# Designing a nanobody against a putative AraC-type regulator

The nanobody covers a patch of strands and neighbouring loops on a putative AraC-type regulatory protein from Enterobacteriaceae. This surface mixes aromatic and aliphatic side chains with several glutamates.

Target sequence: MISDKSVEKLLGKLSREIAQRTPCTGDFPTAVEGLELFRRNEPASPVSCLVPPSIVLVADGAKIMWVGGEPYEYNAEKFLITSLDLPASSEVLQASATRPCVGVAYKLDQRVLDGINCTGKPAARQKTRRGNGCRDRYSY

Starting nanobody: QVQLQESGGGLVQAGGSLRLSCAASGNTSGLDLMGWYRQAPGKEREFVAAIYGETRTYYADSVKGRFTISRDNAKNTVYLQMNSLKPEDTAVYYCASNNGRYWGQGTQVTVSS

Numbering is sequential along each chain and follows no antibody scheme. At the start, binder Leu33, Phe47 and Tyr58 together cover target Ile64, Trp66 and Pro71, while the binder's framework residues Tyr37 and Arg45 meet target Glu70.

Each round mutates the template, meaning the best binder so far. All structures and binding effects here are computed, not measured.

## Round 1: G30T and Y52R

Binder Gly30, in CDR1, grazes target Lys78, and Tyr52, in CDR2, rests against target Glu73 and Leu93. Swapped into the template, G30T and Y52R are predicted to impair binding severely. No reliable bound structure emerges, so contacts cannot show which mutation is responsible.

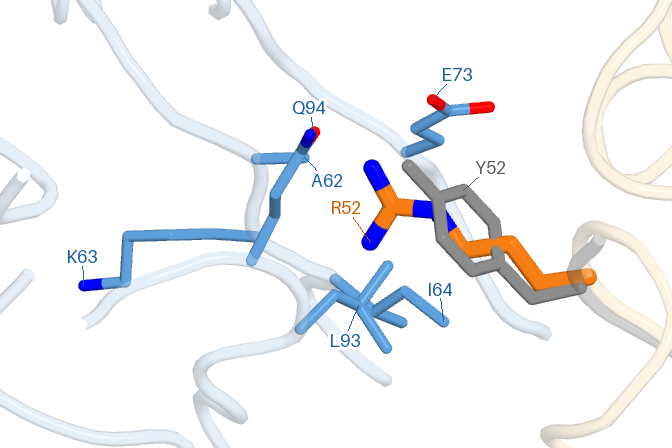
Y52R overlaid on the template's pose near target Glu73 and Leu93, with the old side chain gray, the new one orange and target residues blue. Dashes in these pictures mark polar contacts in a single prediction; the text follows the consensus of the predictions, so the two can differ.

## Round 2: D32R and N99V

Binder Asp32, in CDR1, sits near the like charge of target Glu73. Asn99, in CDR3, lies against target Tyr72 and hydrogen-bonds to the Glu73 backbone. The pair is predicted to be strongly affinity-reducing. The variant cannot be placed with confidence. Valine's lack of a polar side chain may matter, but so may arginine's bulk.

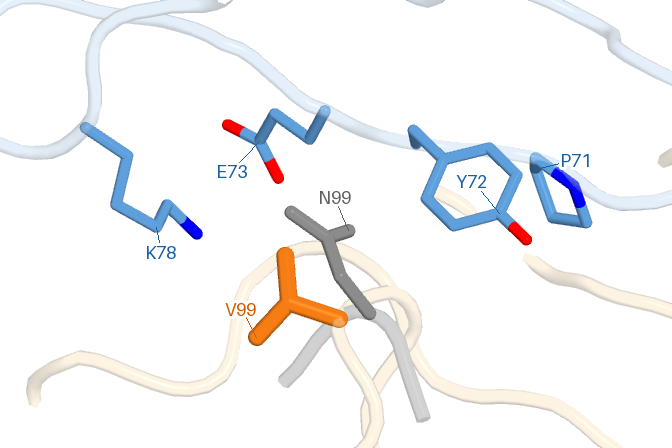
N99V beside target Tyr72 and Glu73.

## Round 3: Y58D and N98D

Binder Tyr58, in CDR2, contacts target Ile64 and Trp66 and hydrogen-bonds to Glu91. Asn98, in CDR3, only brushes target Lys78. With both mutations, the complex is expected to form far less readily. Its geometry is uncertain. Replacing a ring with an acid beside target Glu91 is a plausible cause, though this round cannot separate the mutations.

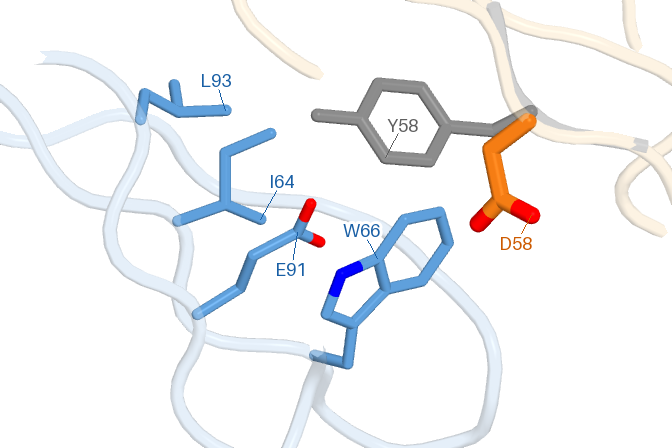
Y58D overlaid on the template's pose near target Ile64, Trp66 and Glu91.

## Round 4: D32Y

D32Y replaces the binder aspartate near target Glu73 with a large, neutral ring. Evaluated computationally, it hurts binding badly. No dependable pose results. Since removing charge repulsion ought to help, the position may simply lack room for tyrosine.

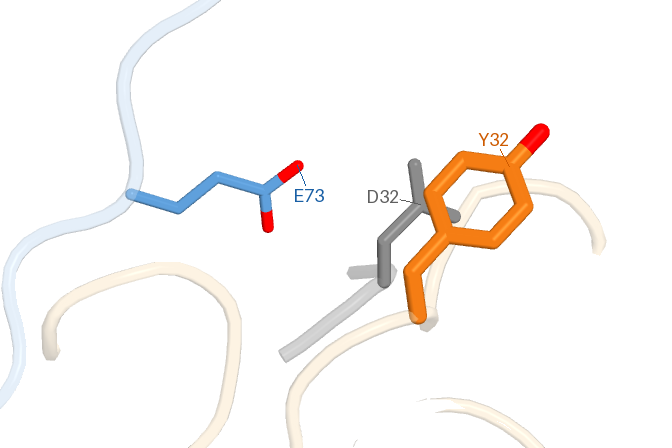
D32Y beside target Glu73.

## Round 5: N98D

N98D alone puts a negative charge on the binder residue that skims target Lys78. The modelled complex is likely tighter than with the template. Binder Asp98 forms a salt bridge with Lys78, suggesting that a side chain of nearly the same shape gains by complementing the lysine's charge. This also points to Y58D as the problem in round 3. N98D joins the template.

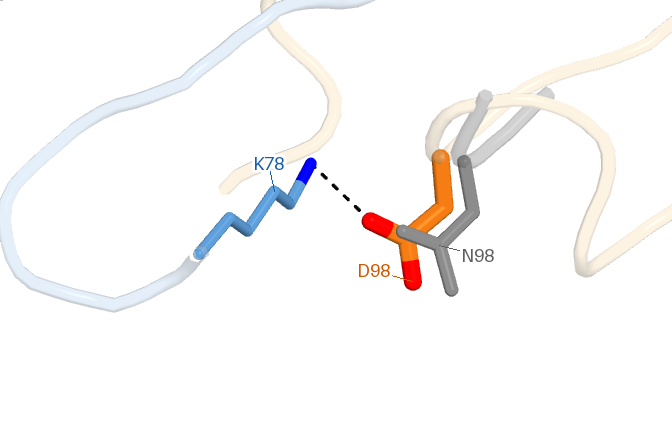
N98D beside target Lys78.

## Round 6: D98Y

D98Y replaces the binder aspartate now paired with target Lys78. In the template, this change sharply weakens predicted binding. No convincing complex is found. Lost charge is probably only part of the reason: neutral asparagine was tolerated here, so tyrosine's size may also count.

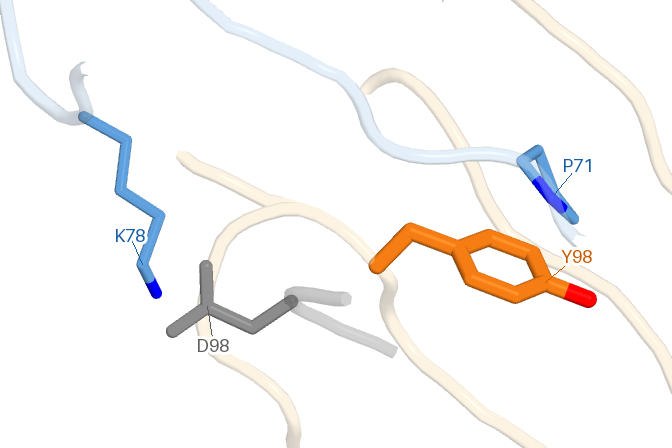
D98Y near target Pro71 and Lys78.

## Round 7: R56F

Binder Arg56, in CDR2, lies along target Leu93. The prediction for R56F is a large loss of affinity. The binder has no well-defined placement, so contacts offer no explanation. Phenylalanine might seem a natural partner for leucine, but a rigid ring may substitute poorly for a flexible, positive side chain on this acidic surface.

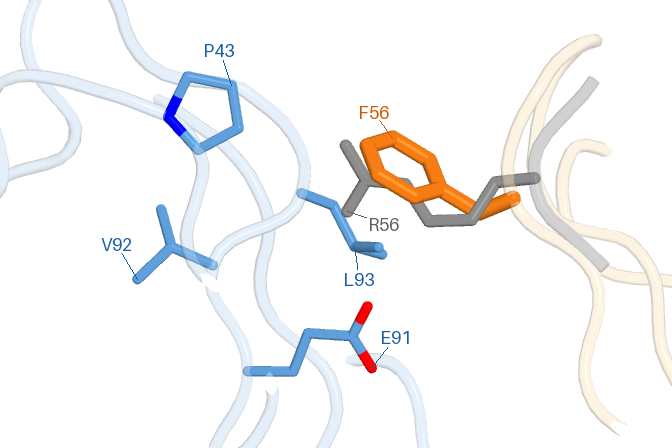
R56F overlaid on the template's pose near target Glu91, Val92 and Leu93.

## Round 8: D32N and R101L

Binder Asp32 still faces target Glu73, while Arg101, in CDR3, makes no lasting target contact. Upon D32N and R101L, the complex is predicted to form about as readily as before. Binder Asn32 hydrogen-bonds to target Glu73, and binder Leu101 remains uninvolved. Either the new bond adds little or R101L offsets it. Neither mutation is kept.

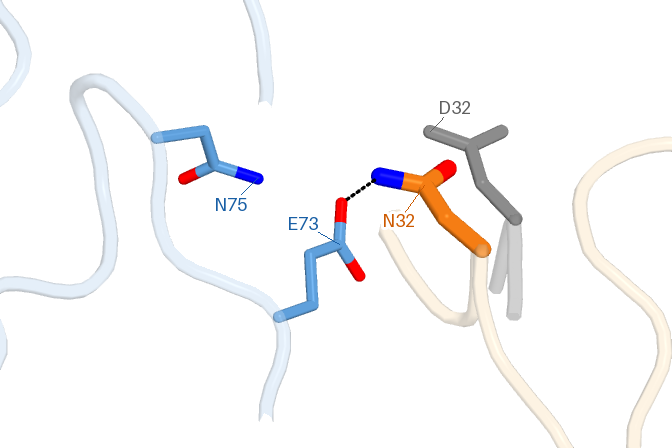
D32N near target Glu73 and Asn75.

## Round 9: Y52W and Y58M

In this template, binder Tyr52 touches target Leu93 and hydrogen-bonds to Gln94, while binder Tyr58 spans target Ile64, Trp66 and Glu91. Evaluated together, the mutations greatly hurt computed binding. No trustworthy pose remains. Methionine supplies neither Tyr58's ring nor its hydroxyl, a possible cause, although neither mutation is isolated here.

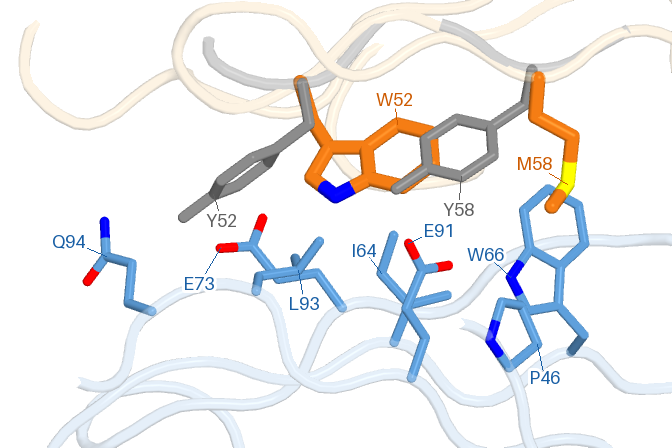
Y52W and Y58M overlaid on the template's pose near target Trp66, Glu91, Leu93 and Gln94.

## Round 10: N99Y

Binder Asn99 nestles against target Tyr72 and Glu73, hydrogen-bonding to the latter's backbone. The complex bearing N99Y is predicted to be much looser than with the template. Its arrangement is unresolved. Bonding to a strand's backbone requires a close approach, which a bulky ring probably prevents.

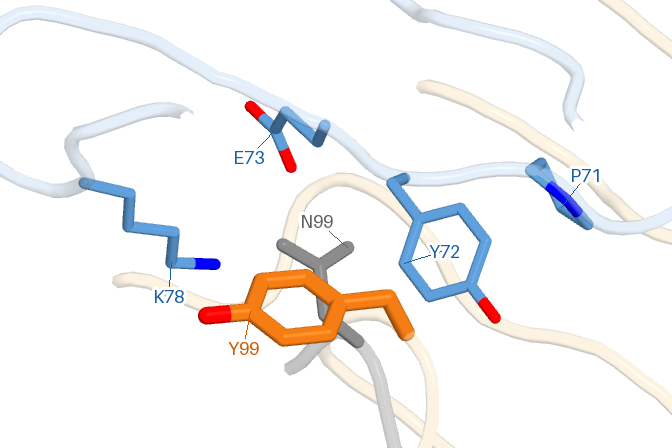
N99Y overlaid on the template's pose near target Tyr72 and Glu73.

## Round 11: Y58A

Y58A trims away the binder ring that meets target Ile64, Trp66 and Glu91. Introduced alone, it is expected to impair binding drastically. No credible pose is obtained. Because alanine adds neither bulk nor charge, this is the clearest sign that Tyr58's own packing, hydrogen bond or both are important.

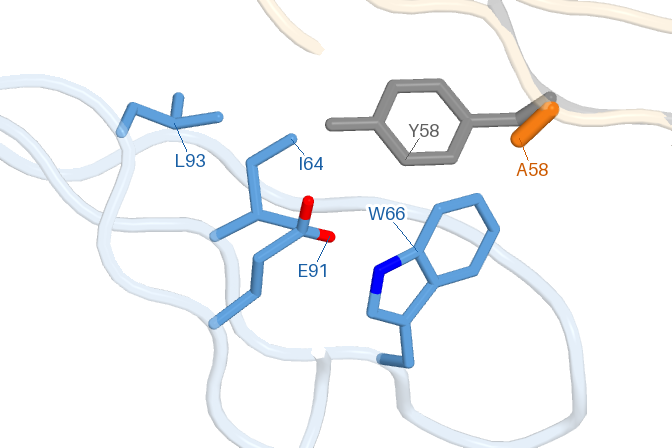
Y58A overlaid on the template's pose near target Ile64, Trp66 and Glu91.

## Round 12: D32S and G100R

Binder Asp32 remains close to the negative charge of target Glu73, and Gly100, in CDR3, has no consistent target partner. The pair is predicted to be affinity-enhancing.

Binder Ser32 hydrogen-bonds to target Glu73. Binder Arg100 forms a salt bridge with target Glu70, hydrogen-bonds to the Pro71 backbone and leans on Tyr72. Relieved repulsion and these added contacts could both contribute, and their shares are unknown. Both mutations join N98D in the template.

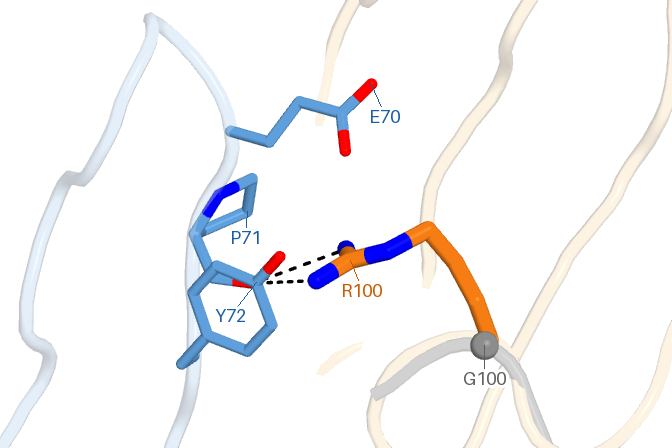
G100R beside target Glu70, Pro71 and Tyr72.

## Round 13: S32G and N99K

Binder Ser32 hydrogen-bonds to target Glu73, while binder Asn99 holds that residue's backbone and touches target Tyr72. Upon S32G and N99K, the modelled complex forms far less readily.

Binder Gly32 hardly reaches Glu73, and binder Lys99 contacts target Glu77 in place of asparagine's partners. Binder Tyr37 also loses contact with target Glu70. This suggests a shifted binder, which either mutation could cause.

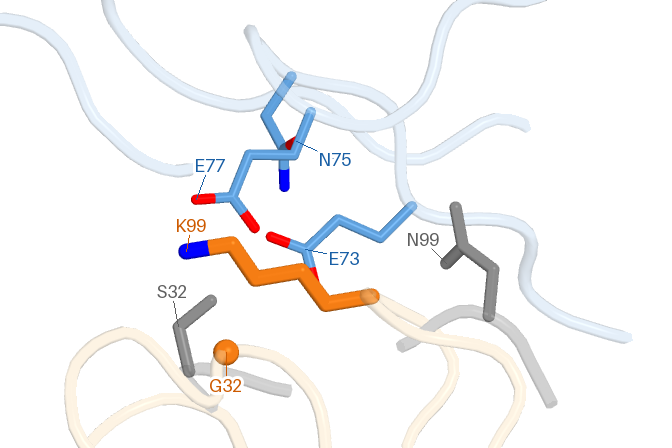
S32G and N99K near target Glu73, Asn75 and Glu77, with the old binder overlaid on the new pose.

## Round 14: N99D

N99D keeps the shape of binder Asn99, which meets target Tyr72 and the Glu73 backbone, but adds a negative charge. In the calculation, it hurts binding heavily.

Binder Asp99 retains both contacts and even gains a salt bridge with target Lys78. Elsewhere, however, target Glu73 loses its hydrogen bond to binder Ser32 and its packing with binder Leu33. The added charge may disturb this glutamate, costing more than the salt bridge returns.

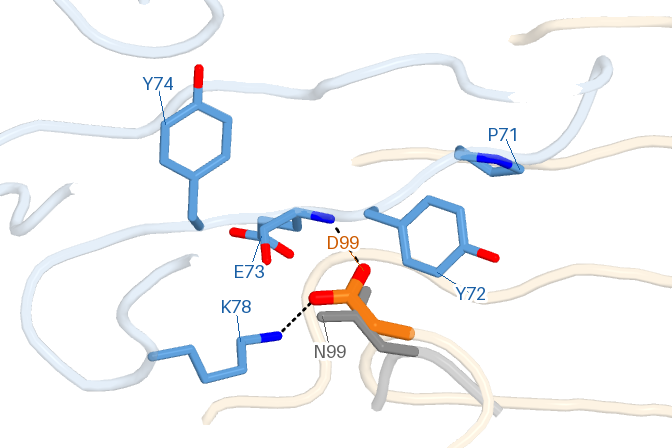
N99D near target Tyr72, Glu73 and Lys78.

## Round 15: Y52W and G53K

Binder Tyr52 rests on target Leu93, and its CDR2 neighbour Gly53 has no stable target contact. The complex bearing both mutations is predicted to be tighter than with the template.

Binder Trp52 covers target Leu93 and Gln94 and hydrogen-bonds to Glu73, while binder Lys53 hydrogen-bonds to target Gln94. Tryptophan's broad ring and NH donor plausibly suit this mixed surface, though neither mutation can be credited alone. The result also makes Y58M the likelier problem in round 9. Both mutations are kept.

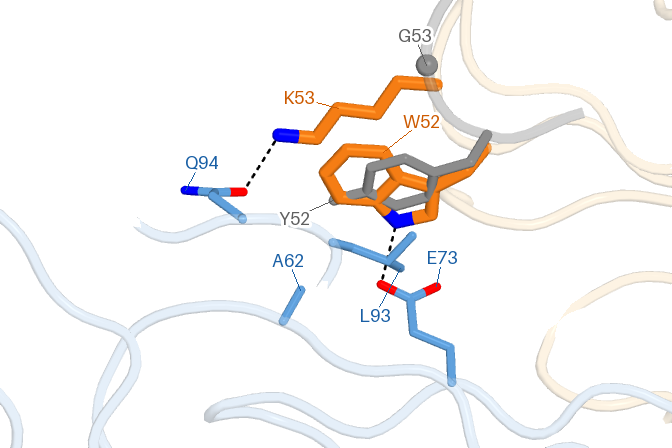
Y52W and G53K near target Glu73, Leu93 and Gln94.

## What this target wants from a binder

The best design carries D32S, Y52W, G53K, N98D and G100R. It is predicted to bind far better than the starting nanobody, with a confidently modelled interface.

Final nanobody: QVQLQESGGGLVQAGGSLRLSCAASGNTSGLSLMGWYRQAPGKEREFVAAIWKETRTYYADSVKGRFTISRDNAKNTVYLQMNSLKPEDTAVYYCASDNRRYWGQGTQVTVSS

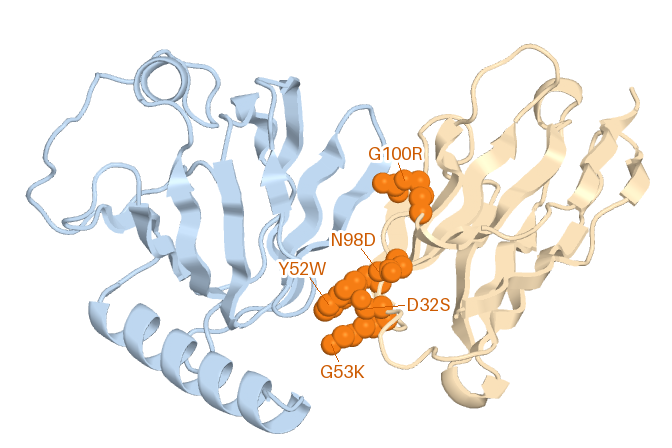
The whole final complex, with the target pale blue, the binder pale orange and side chains that differ from the start as orange spheres.

The predictions favor keeping two binder anchors: Tyr58, with its ring on target Ile64 and Trp66 and its hydrogen bond to Glu91, and Asn99, a small neutral amide at the target's Glu73 backbone. Every variant altering either fares much worse. Binder Arg56, which in the final model touches target Leu93 and pairs with Glu91, also appears worth preserving. Binder Leu33, Tyr37, Arg45 and Phe47 supply further contacts, but no round tests them.

Around these, the predictions favor complementary charges: an acid at binder position 98 for target Lys78, and arginine at binder position 100 for target Glu70. They also favor a small polar residue at binder position 32 for target Glu73, and binder Trp52 and Lys53 near target Leu93 and Gln94. Of these mutations, only N98D is supported on its own, while the others are supported as pairs.

The predictions argue against tyrosine at binder positions 32, 98 and 99, phenylalanine at 56, removing the ring at 58, and adding charge at 99, even when that charge gains a salt bridge.